Designing a nanobody against a CHRD domain-containing protein

How does a binder grip a surface that offers almost no charge and, in places, hardly any side chain? That is the problem at this site on a CHRD domain-containing protein from a Chitinophagaceae bacterium. Much of it is loop, with a run of alanine, glycine and serine flanked by larger, mostly hydrophobic residues. Every structure and outcome here is a computer prediction, with binding judged from a modelled interface and never measured.

Target sequence: MSSRLFTPFNIFKSGVIRVLAFASISLSMATGCSKDDQLTLRNEEFPITAVAGSGVSGTVFIAENLDSTFTITVKLNSTVKDTVHIMNIYNSGQSGNADISVKLVDIIGTGSAAIGETKNITQIIQNTGNYESVNYDEVLRNSKTLKVFYSKNQPDSLIAMATVGR

Starting nanobody: QVQLQESGGGLVQAGGSLRLSCAASGTTVSRLNVGWYRQAPGKERELVAGILTSNITFYADSVKSRFTISRDNAKNTVYLQMNSLKPEDTAVYYCAASDISDLGKIYWGQGTQVTVSS

Modelled complex:
Amino acid sequence: MSSRLFTPFNIFKSGVIRVLAFASISLSMATGCSKDDQLTLRNEEFPITAVAGSGVSGTVFIAENLDSTFTITVKLNSTVKDTVHIMNIYNSGQSGNADISVKLVDIIGTGSAAIGETKNITQIIQNTGNYESVNYDEVLRNSKTLKVFYSKNQPDSLIAMATVGR
Amino acid sequence: QVQLQESGGGLVQAGGSLRLSCAASGTTVSRLNVGWYRQAPGKERELVAGILTSNITFYADSVKSRFTISRDNAKNTVYLQMNSLKPEDTAVYYCAASDISDLGKIYWGQGTQVTVSS
């Protein structure tokens, strides 16, 4: 007996935010819990690594929104008290203003962990300097560099970085 | 190719002091972000103190006010002055550095043992 004729249930994976749904399974009597897998919001996370000598590290999360926008969330495991950490994603390894792809929300440093969330992003700046409408897949298509700086008053002092994208 | 050599470790009684040295070669220390890390047996490696090329410093809470990191460009060396040592400071101490031209690449020294007896 016993073959089981049930649809497999899948929650994926790269992002692991599963909106909507589901489990399907057995039985119970039921068996068959079919769920709506079609509206699965995706996310990806990438490590933010301290530069040598810095105490600041964390994780960046890029999440797809239902309305075709995306959200970038930076969680720093520690911050520097009495600073404002500026953060940007750059199109290349360069850190000039012309290289900024996404300006991220600043994180106020408290000496403890902190989170900065840049919501509902619809556009990025490409290497050509032009704004481009993008979606979740486009922002991840090419590897980019996230950089975290010590403070607005010392914006050249890099304290953490991540490679973001595929 | 950046190379780092630690020295200055040893055995010291609690309350004593040691100065660790991290001598750099292959580049000038003014181009380096430098961190001192330690690893006690059975523990993960942790940052103790760091100094960036901008002279911004970082300290772990457990060593704040007791340890001081500094850079001497003339000697191409970064120092960790460790005062008021406690048995909990016993570990292998490692120097690590990144050149400002490639901050994703970290160079490590071989480590120097610090043992603080009670």
């Amino acid at each position: 007996m016993s073959s089981r004729l049930f649809t497999p249930f899948n929650i994926f994976k790269s992002g692991v935010i599963r909106v909507l749904a589901f489990a399907s399974i057995s039985l119970s009597m039921a068996t068959g819990c079919s769920k709506d897998d079609q509206l699965t919001l995706r996310n990806e996370e990438f490590p933010i690594t301290a530069v040598a000598g810095s105490g600041v590290s964390g994780t960046v999360f890029i999440a797809e929104n239902l309305d075709s926008t995306f959200t970038i969330t930076v969680k720093l495991n520690s911050t520097v008290k009495d600073t404002v950490h500026i953060m940007n994603i750059y199109n290349s390894g360069q850190s000039g203003n012309a290289d900024i792809s996404v300006k991220l929300v600043d994180i106020i440093g408290t000496g403890s962990a902190a989170i900065g969330e840049t919501k509902n992003i619809t556009q990025i700046i490409q290497n050509t300097g032009n704004y481009e409408s993008v979606n979740y897949d486009e922002v991840l298509r090419n590897s980019k560099t996230l950089k975290v700086f010590y403070s607005k008053n010392q914006p050249d002092s890099l304290i953490a970085m991540a490679t973001v994208g595929r | 190719q950046v190379q780092l050599q630690e020295s200055g470790g040893g055995l010291v009684q609690a309350g004593g002091s040691l100065r660790l040295s991290c001598a750099a070669s292959g580049t000038t220390v003014s181009r380096l972000n430098v961190g001192w890390y330690r690893q006690a047996p059975g523990k993960e490696r942790e940052l103790v103190a760091g100094i960036l090329t901008s002279n911004i410093t970082f300290y772990a809470d457990s060593v704040k006010s007791r340890f001081t990191i500094s850079r001497d460009n003339a000697k191409n060396t970064v120092y960790l002055q460790m005062n008021s040592l406690k048995p909990e400071d016993t570990a292998v101490y490692y120097c690590a550095a990144s050149d400002i031209s490639d901050l994703g690449k970290i160079y490590w020294g071989q480590g120097t043992q610090v043992t603080v007896s009670s």

Residues are numbered sequentially along each chain, without an antibody numbering scheme. At the start, the nanobody's framework meets the target's small-residue loop: Tyr37 hydrogen-bonds to the backbone of target Gly53, and Leu47 rests against target Gly53 and Ser54. In CDR2, the nanobody's own Ser54 hydrogen-bonds to target Ser157, Ile56 lies against target Tyr150 and Gln154, and Phe58 covers target Ser54, Val80 and Tyr150. In CDR3, Leu103 meets target Leu158. All mutations are in the nanobody, and each design is built on and compared with the running best, initially this starting sequence.

1. What does Ile56Leu + Leu103Pro, in CDR2 and CDR3, do to binding? Predicted affinity falls sharply. The model can no longer place the nanobody reliably, so there are no new contacts to inspect. Leucine moves the branch of a side chain that lay against target Tyr150 and Gln154, while proline constrains the backbone and shortens the reach toward target Leu158. Either could be responsible.

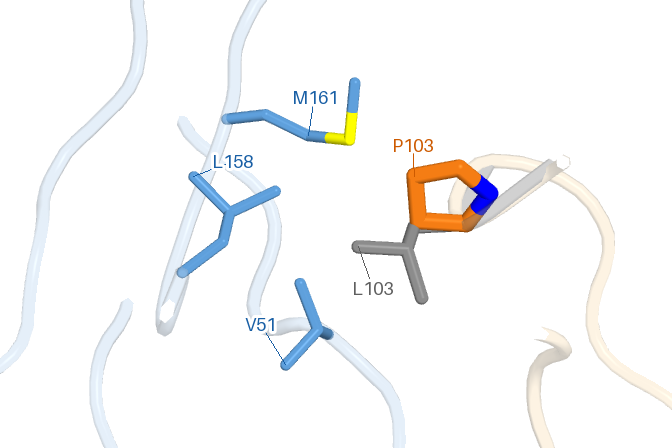
Leu103Pro overlaid on the earlier pose near target Val51, Leu158 and Met161, with the old side chain gray, the new one orange and target residues blue. Each close-up shows one of several predicted models, with close polar atoms joined by dashes; the text counts only contacts that most of the models share.

2. How does Ser98Leu, in CDR3, fare? It ranks far worse. Ser98 only grazes target Ala52, and with leucine there no dependable binding mode emerges. A light contact need not mean spare room: the larger, branched side chain probably crowds the target loop.

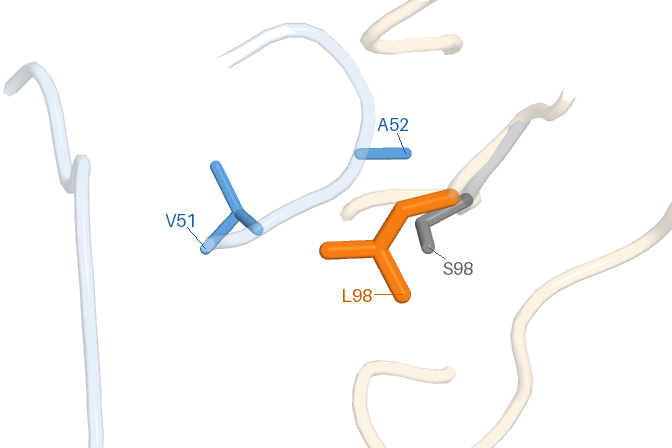
Ser98Leu superposed on the earlier pose, beside target Val51 and Ala52.

3. What follows from Gly35Leu, in CDR1? The mutation is predicted to diminish binding greatly. Gly35 just brushes target Gly53, and the leucine variant has no convincing docked position. Two facing glycines let backbones approach closely, and a side chain would plausibly hold them apart.

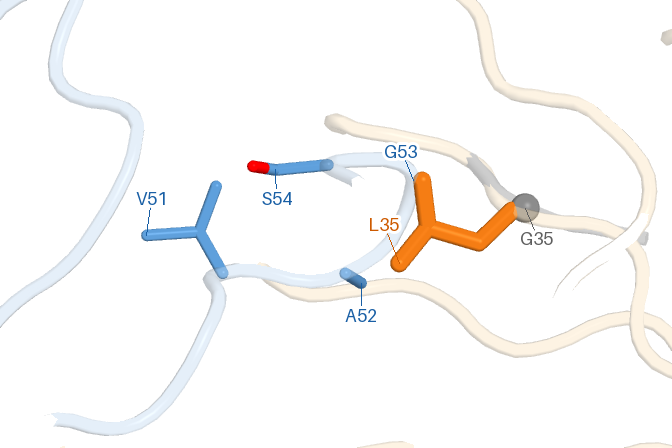
Gly35Leu on the earlier pose, with target Val51, Ala52, Gly53 and Ser54.

4. What is the effect of Phe58Leu, in CDR2? Predicted affinity increases. Leucine keeps phenylalanine's contacts with target Ser54 and Val80 but gives up Tyr150. Elsewhere, nanobody Ser98 gains a hydrogen bond to the backbone of target Ala52. The smaller hydrophobic side chain may let the nanobody settle more snugly against the loop. This design becomes the running best.

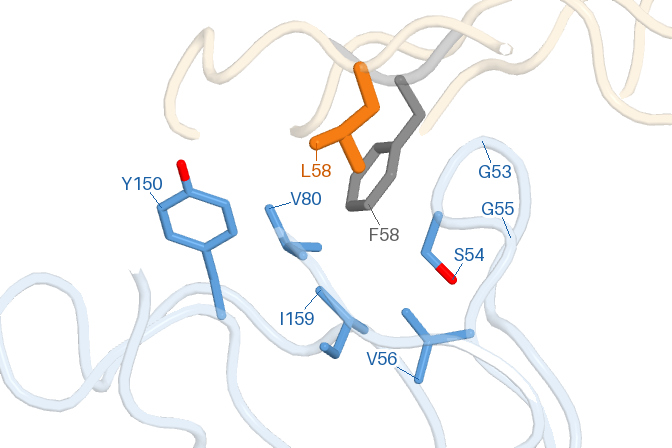
Phe58Leu among target residues including Ser54, Val80 and Tyr150.

5. Where does Gly50Pro, in CDR2, leave the design? It ranks much worse. Nanobody Gly50 lightly touches target Gly53, and with proline the placement becomes uncertain. Proline adds bulk, removes a backbone hydrogen-bond donor and restricts the chain, so it could disturb either the interface or the nanobody's fold.

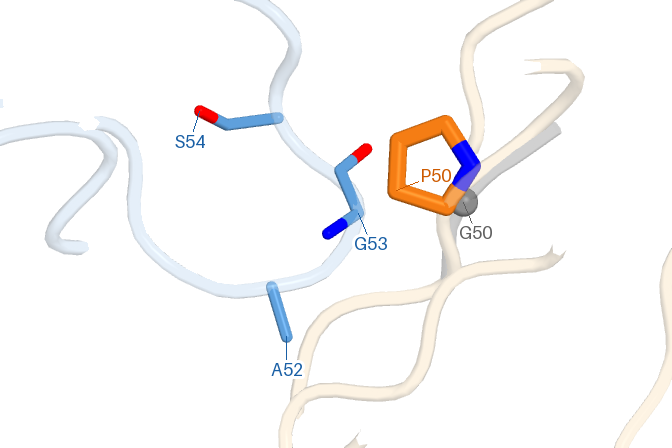
Gly50Pro overlaid on the earlier pose, next to target Ala52, Gly53 and Ser54.

6. What comes of Leu58Phe + Ile106Gly, in CDR2 and CDR3? Predicted affinity decreases steeply. The model finds no trustworthy arrangement. Restoring Phe58, which faces target Ser54 and Val80, makes this simply the starting sequence with Ile106Gly. Since the start has a defined interface, suspicion falls on the glycine. Ile106 only skims target Ala50, but its bulk may support the shape of CDR3.

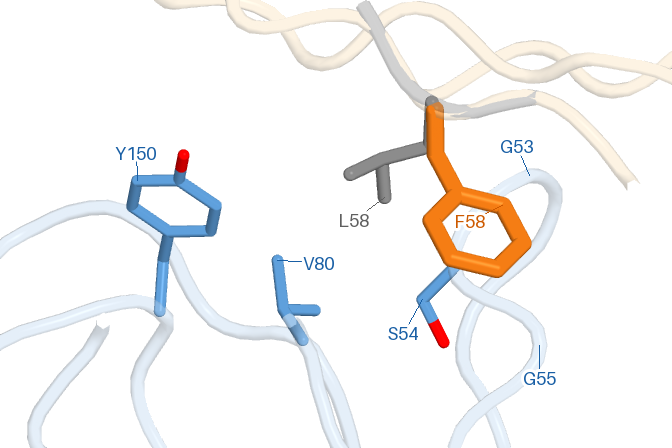
Leu58Phe on the earlier pose, near target Ser54, Val80 and Tyr150.

7. How does Asn33Met, in CDR1, compare? Predicted affinity is about the same. Asparagine grazes target Val51, Ala52 and Leu158, whereas methionine presses against Val51. Nanobody Ser98 also comes to lie against Val51, and nanobody Leu52 against target Tyr150. The added contacts bring no clear gain, for reasons they do not reveal, and Asn33 stays.

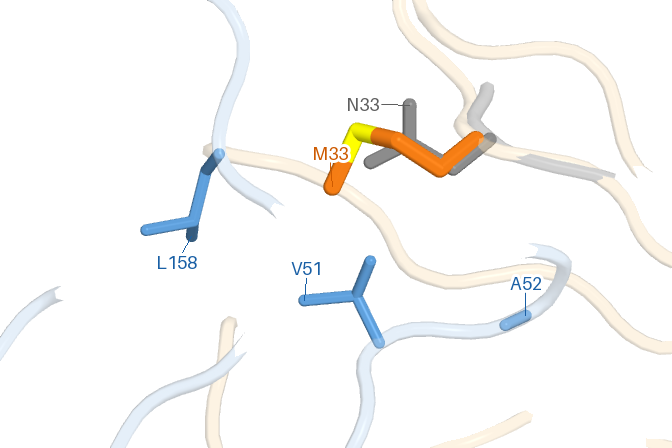
Asn33Met with target Val51, Ala52 and Leu158.

8. What happens with Ala97Arg + Ser98Ile, both in CDR3? The pair is predicted to diminish binding severely. No reliable complex is obtained. Ala97 lightly touches target Ala52, and Ser98 hydrogen-bonds to that residue's backbone. Isoleucine has no hydroxyl to offer, and arginine brings a long, charged side chain to an uncharged loop. Both are plausible liabilities.

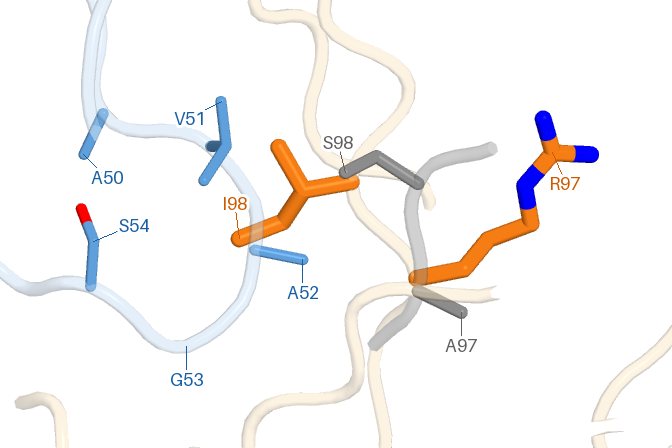
Ala97Arg + Ser98Ile superposed on the earlier pose, along target Ala50 to Ser54.

9. What about Asn33Leu + Gly35Arg, both in CDR1? This design ranks far below the running best. Its position on the target is unresolved. Both original residues sit lightly against the target loop, Gly35 at Ala52 and Gly53. Arginine is the likelier culprit, since position 33 accepts methionine while position 35 fares badly with leucine, but Asn33Leu is not tested alone.

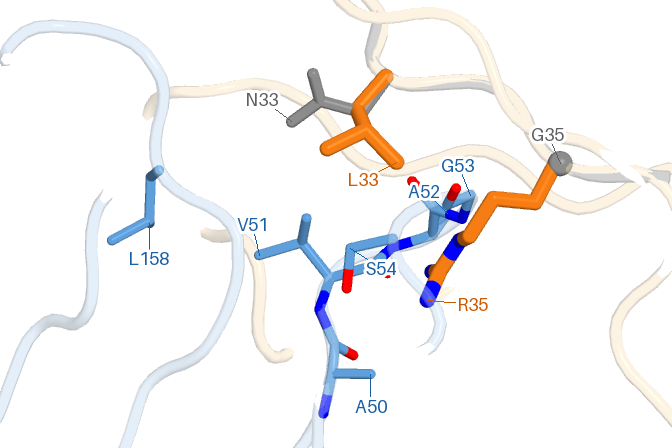
Asn33Leu + Gly35Arg on the earlier pose, with target Ala50 to Ser54 and Leu158.

10. How does Ile56Ser + Ser98Arg, in CDR2 and CDR3, change the prediction? Predicted affinity falls a long way. The model cannot settle on a complex. Serine removes most of the nonpolar surface that met target Tyr150 and Gln154, and arginine replaces the compact hydrogen-bonding partner of target Ala52. Their separate costs are unknown.

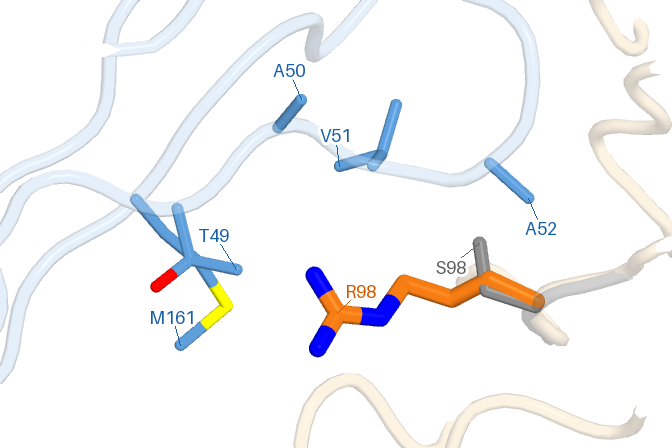
Ser98Arg overlaid on the earlier pose, near target Val51, Ala52 and Met161.

11. What results from Gly35Glu + Ile56Pro, in CDR1 and CDR2? The design ranks far worse. There is no credible docking to examine. Glutamate would put bulk and charge where glycine approaches target Ala52 and Gly53, and proline could distort the loop that meets target Tyr150 and Gln154. Like leucine and arginine, glutamate is consistent with a lack of space at position 35, though the proline clouds the comparison.

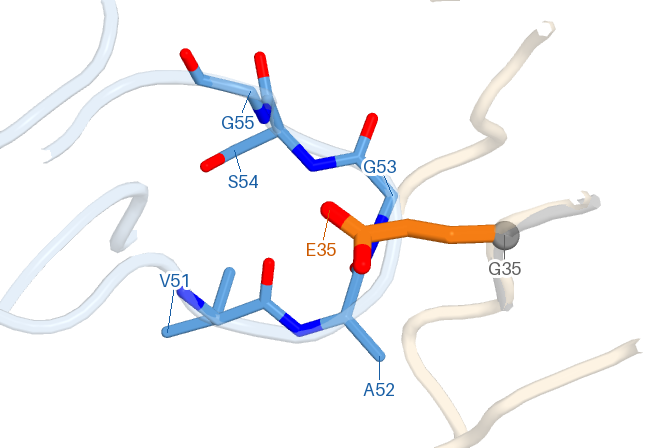
Gly35Glu on the earlier pose, facing target Val51 to Gly55.

12. What does Gly104Leu + Ile106Phe, both in CDR3, do? Together they are predicted to boost binding. Gly104 merely brushed target Met161, and leucine now nestles against it. Ile106 skimmed target Ala50, and phenylalanine instead lies across Val51 and Ala52. Nanobody Asn33 also firms up against target Ala52, and Leu103 against Val51. This part of the site appears to have room for larger side chains that bury its nonpolar surface. Neither mutation can be credited alone, and both enter the running best.

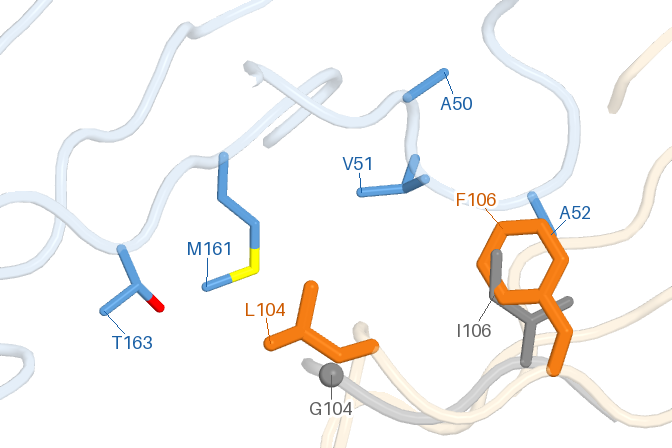
Gly104Leu + Ile106Phe with target residues including Ala50, Val51, Ala52 and Met161.

13. How does Lys105Asn, in CDR3, perform? It ranks about level with the running best. Neither lysine nor asparagine makes lasting contact with the target, although both neighbours do. The side chain presumably points away, so its charge matters little. Lys105 stays.

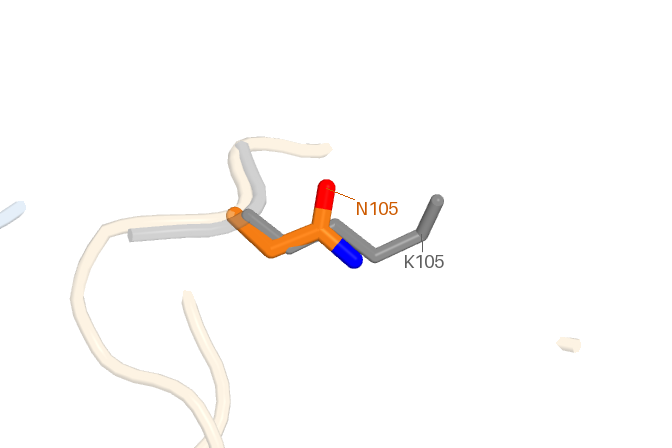
Lys105Asn, with no target residue close enough to draw.

14. What is the effect of Thr28Ser, in CDR1? Predicted affinity holds roughly steady. Neither residue engages the target consistently, so losing a methyl group here would be expected to do little. The mutation is not kept.

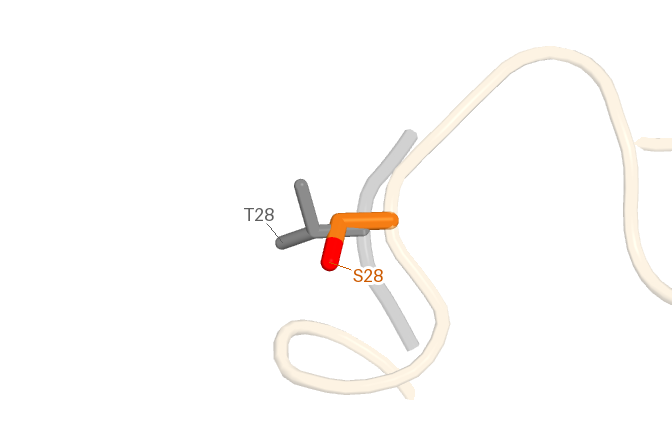
Thr28Ser, with no target residue in range to show.

15. What follows from Asp99Thr, in CDR3? Predicted binding is essentially unchanged. Position 99 has no persistent target partner before or after, which suggests that its negative charge contributes little. Asp99 remains.

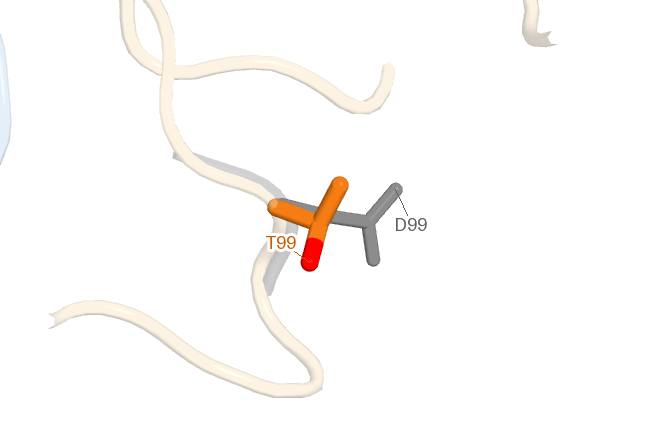
Asp99Thr, drawn without any nearby target residue.

16. How does Val34Tyr + Ile56Ser, in CDR1 and CDR2, fare? Predicted affinity decreases greatly. Position 34 grazes target Ala52 and Gly53 both before and after. Ser56 forms a hydrogen bond to target Gln154 but loses isoleucine's close fit against Tyr150 and Gln154. The bond may be poor compensation for that nonpolar contact, although tyrosine could also strain the nanobody's core, where position 34 usually points.

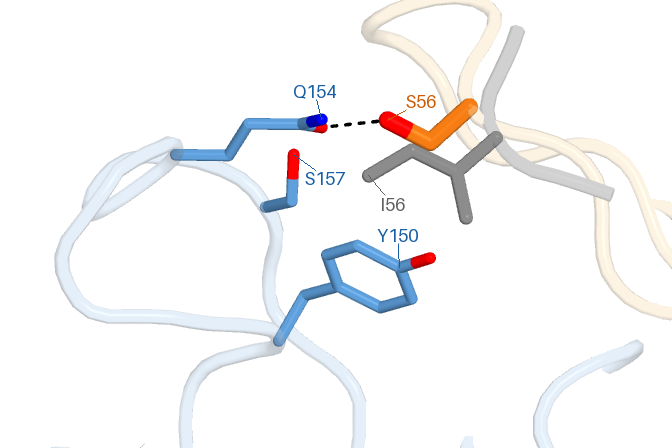
Ile56Ser beside target Tyr150, Gln154 and Ser157.

17. What comes of Ile56Val + Ala97Leu, in CDR2 and CDR3? Predicted affinity falls. Valine, one carbon shorter, keeps target Tyr150 but no longer rests on Gln154. Leucine, like alanine, only brushes target Ala52. Nanobody Asn33 also loses its hold on target Ala52, and Leu47 on target Ser54. The interface seems to loosen, whether from less bulk at 56, more at 97, or both.

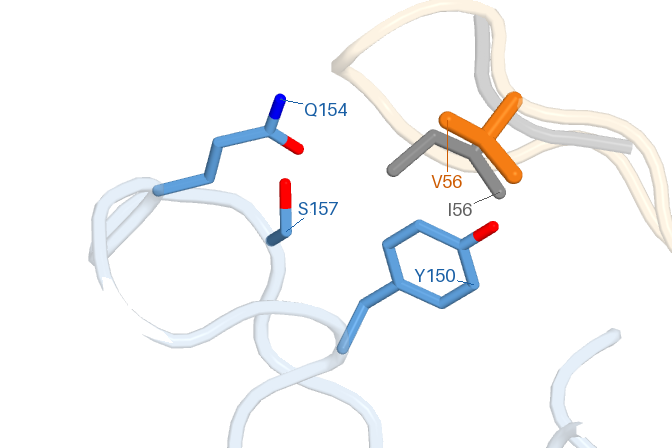
Ile56Val near target Tyr150, Gln154 and Ser157.

18. What happens with Ala97Phe + Ser98Ile, both in CDR3? The design ranks much worse. The model gives no dependable placement. Both mutations add bulk beside target Ala52, and isoleucine removes the hydroxyl available to bond with its backbone. Crowding would fit every replacement tried at these positions, though only Ser98Leu tests one in isolation.

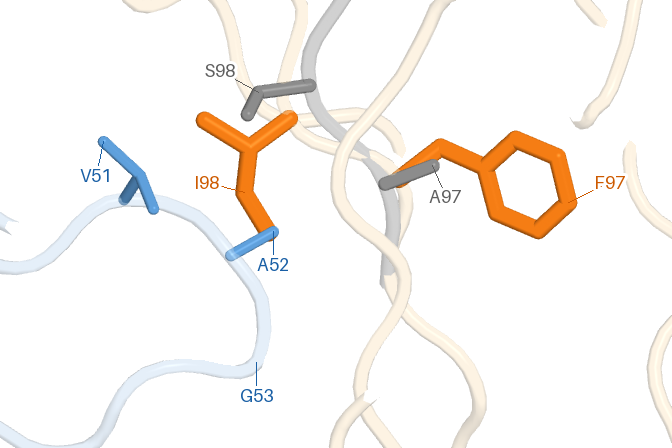
Ala97Phe + Ser98Ile superposed on the earlier pose, with target Val51, Ala52 and Gly53.

The best design overall is design 12, which carries Phe58Leu + Gly104Leu + Ile106Phe. It ranks better than the start, and its interface is modelled with confidence.

Final nanobody: QVQLQESGGGLVQAGGSLRLSCAASGTTVSRLNVGWYRQAPGKERELVAGILTSNITLYADSVKSRFTISRDNAKNTVYLQMNSLKPEDTAVYYCAASDISDLLKFYWGQGTQVTVSS

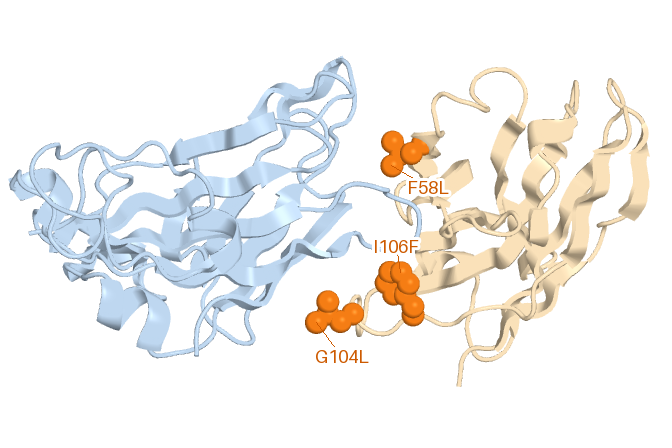
The whole final complex, with the target pale blue, the nanobody pale orange and the side chains that differ from the start as orange spheres.

For this target, the predictions favor small nanobody residues against the loop at target Ala52 and Gly53, with hydrophobic side chains around them. Keep nanobody Gly35, Gly50 and Ser98, and probably Ala97. Ser98 and Tyr37 hydrogen-bond to the loop's backbone, while Leu47 and Asn33 rest against it. Tyr37, Leu47 and nanobody Ser54, the partner of target Ser157, are part of the modelled interface but are never varied.

On one flank, the predictions favor leucine over phenylalanine at 58, against target Ser54 and Val80. They also favor keeping Ile56 against target Tyr150 and Gln154, although every change there comes with a second mutation. On the other flank, they favor Leu103, Leu104 and Phe106 as a nonpolar group covering target Val51, Ala52, Leu158 and Met161. The changes tried at nanobody positions 28, 33, 99 and 105 make little difference on their own. Avoid bulky or charged residues at the small positions facing the central loop, proline at the interface, and stripping away the side chain at 106.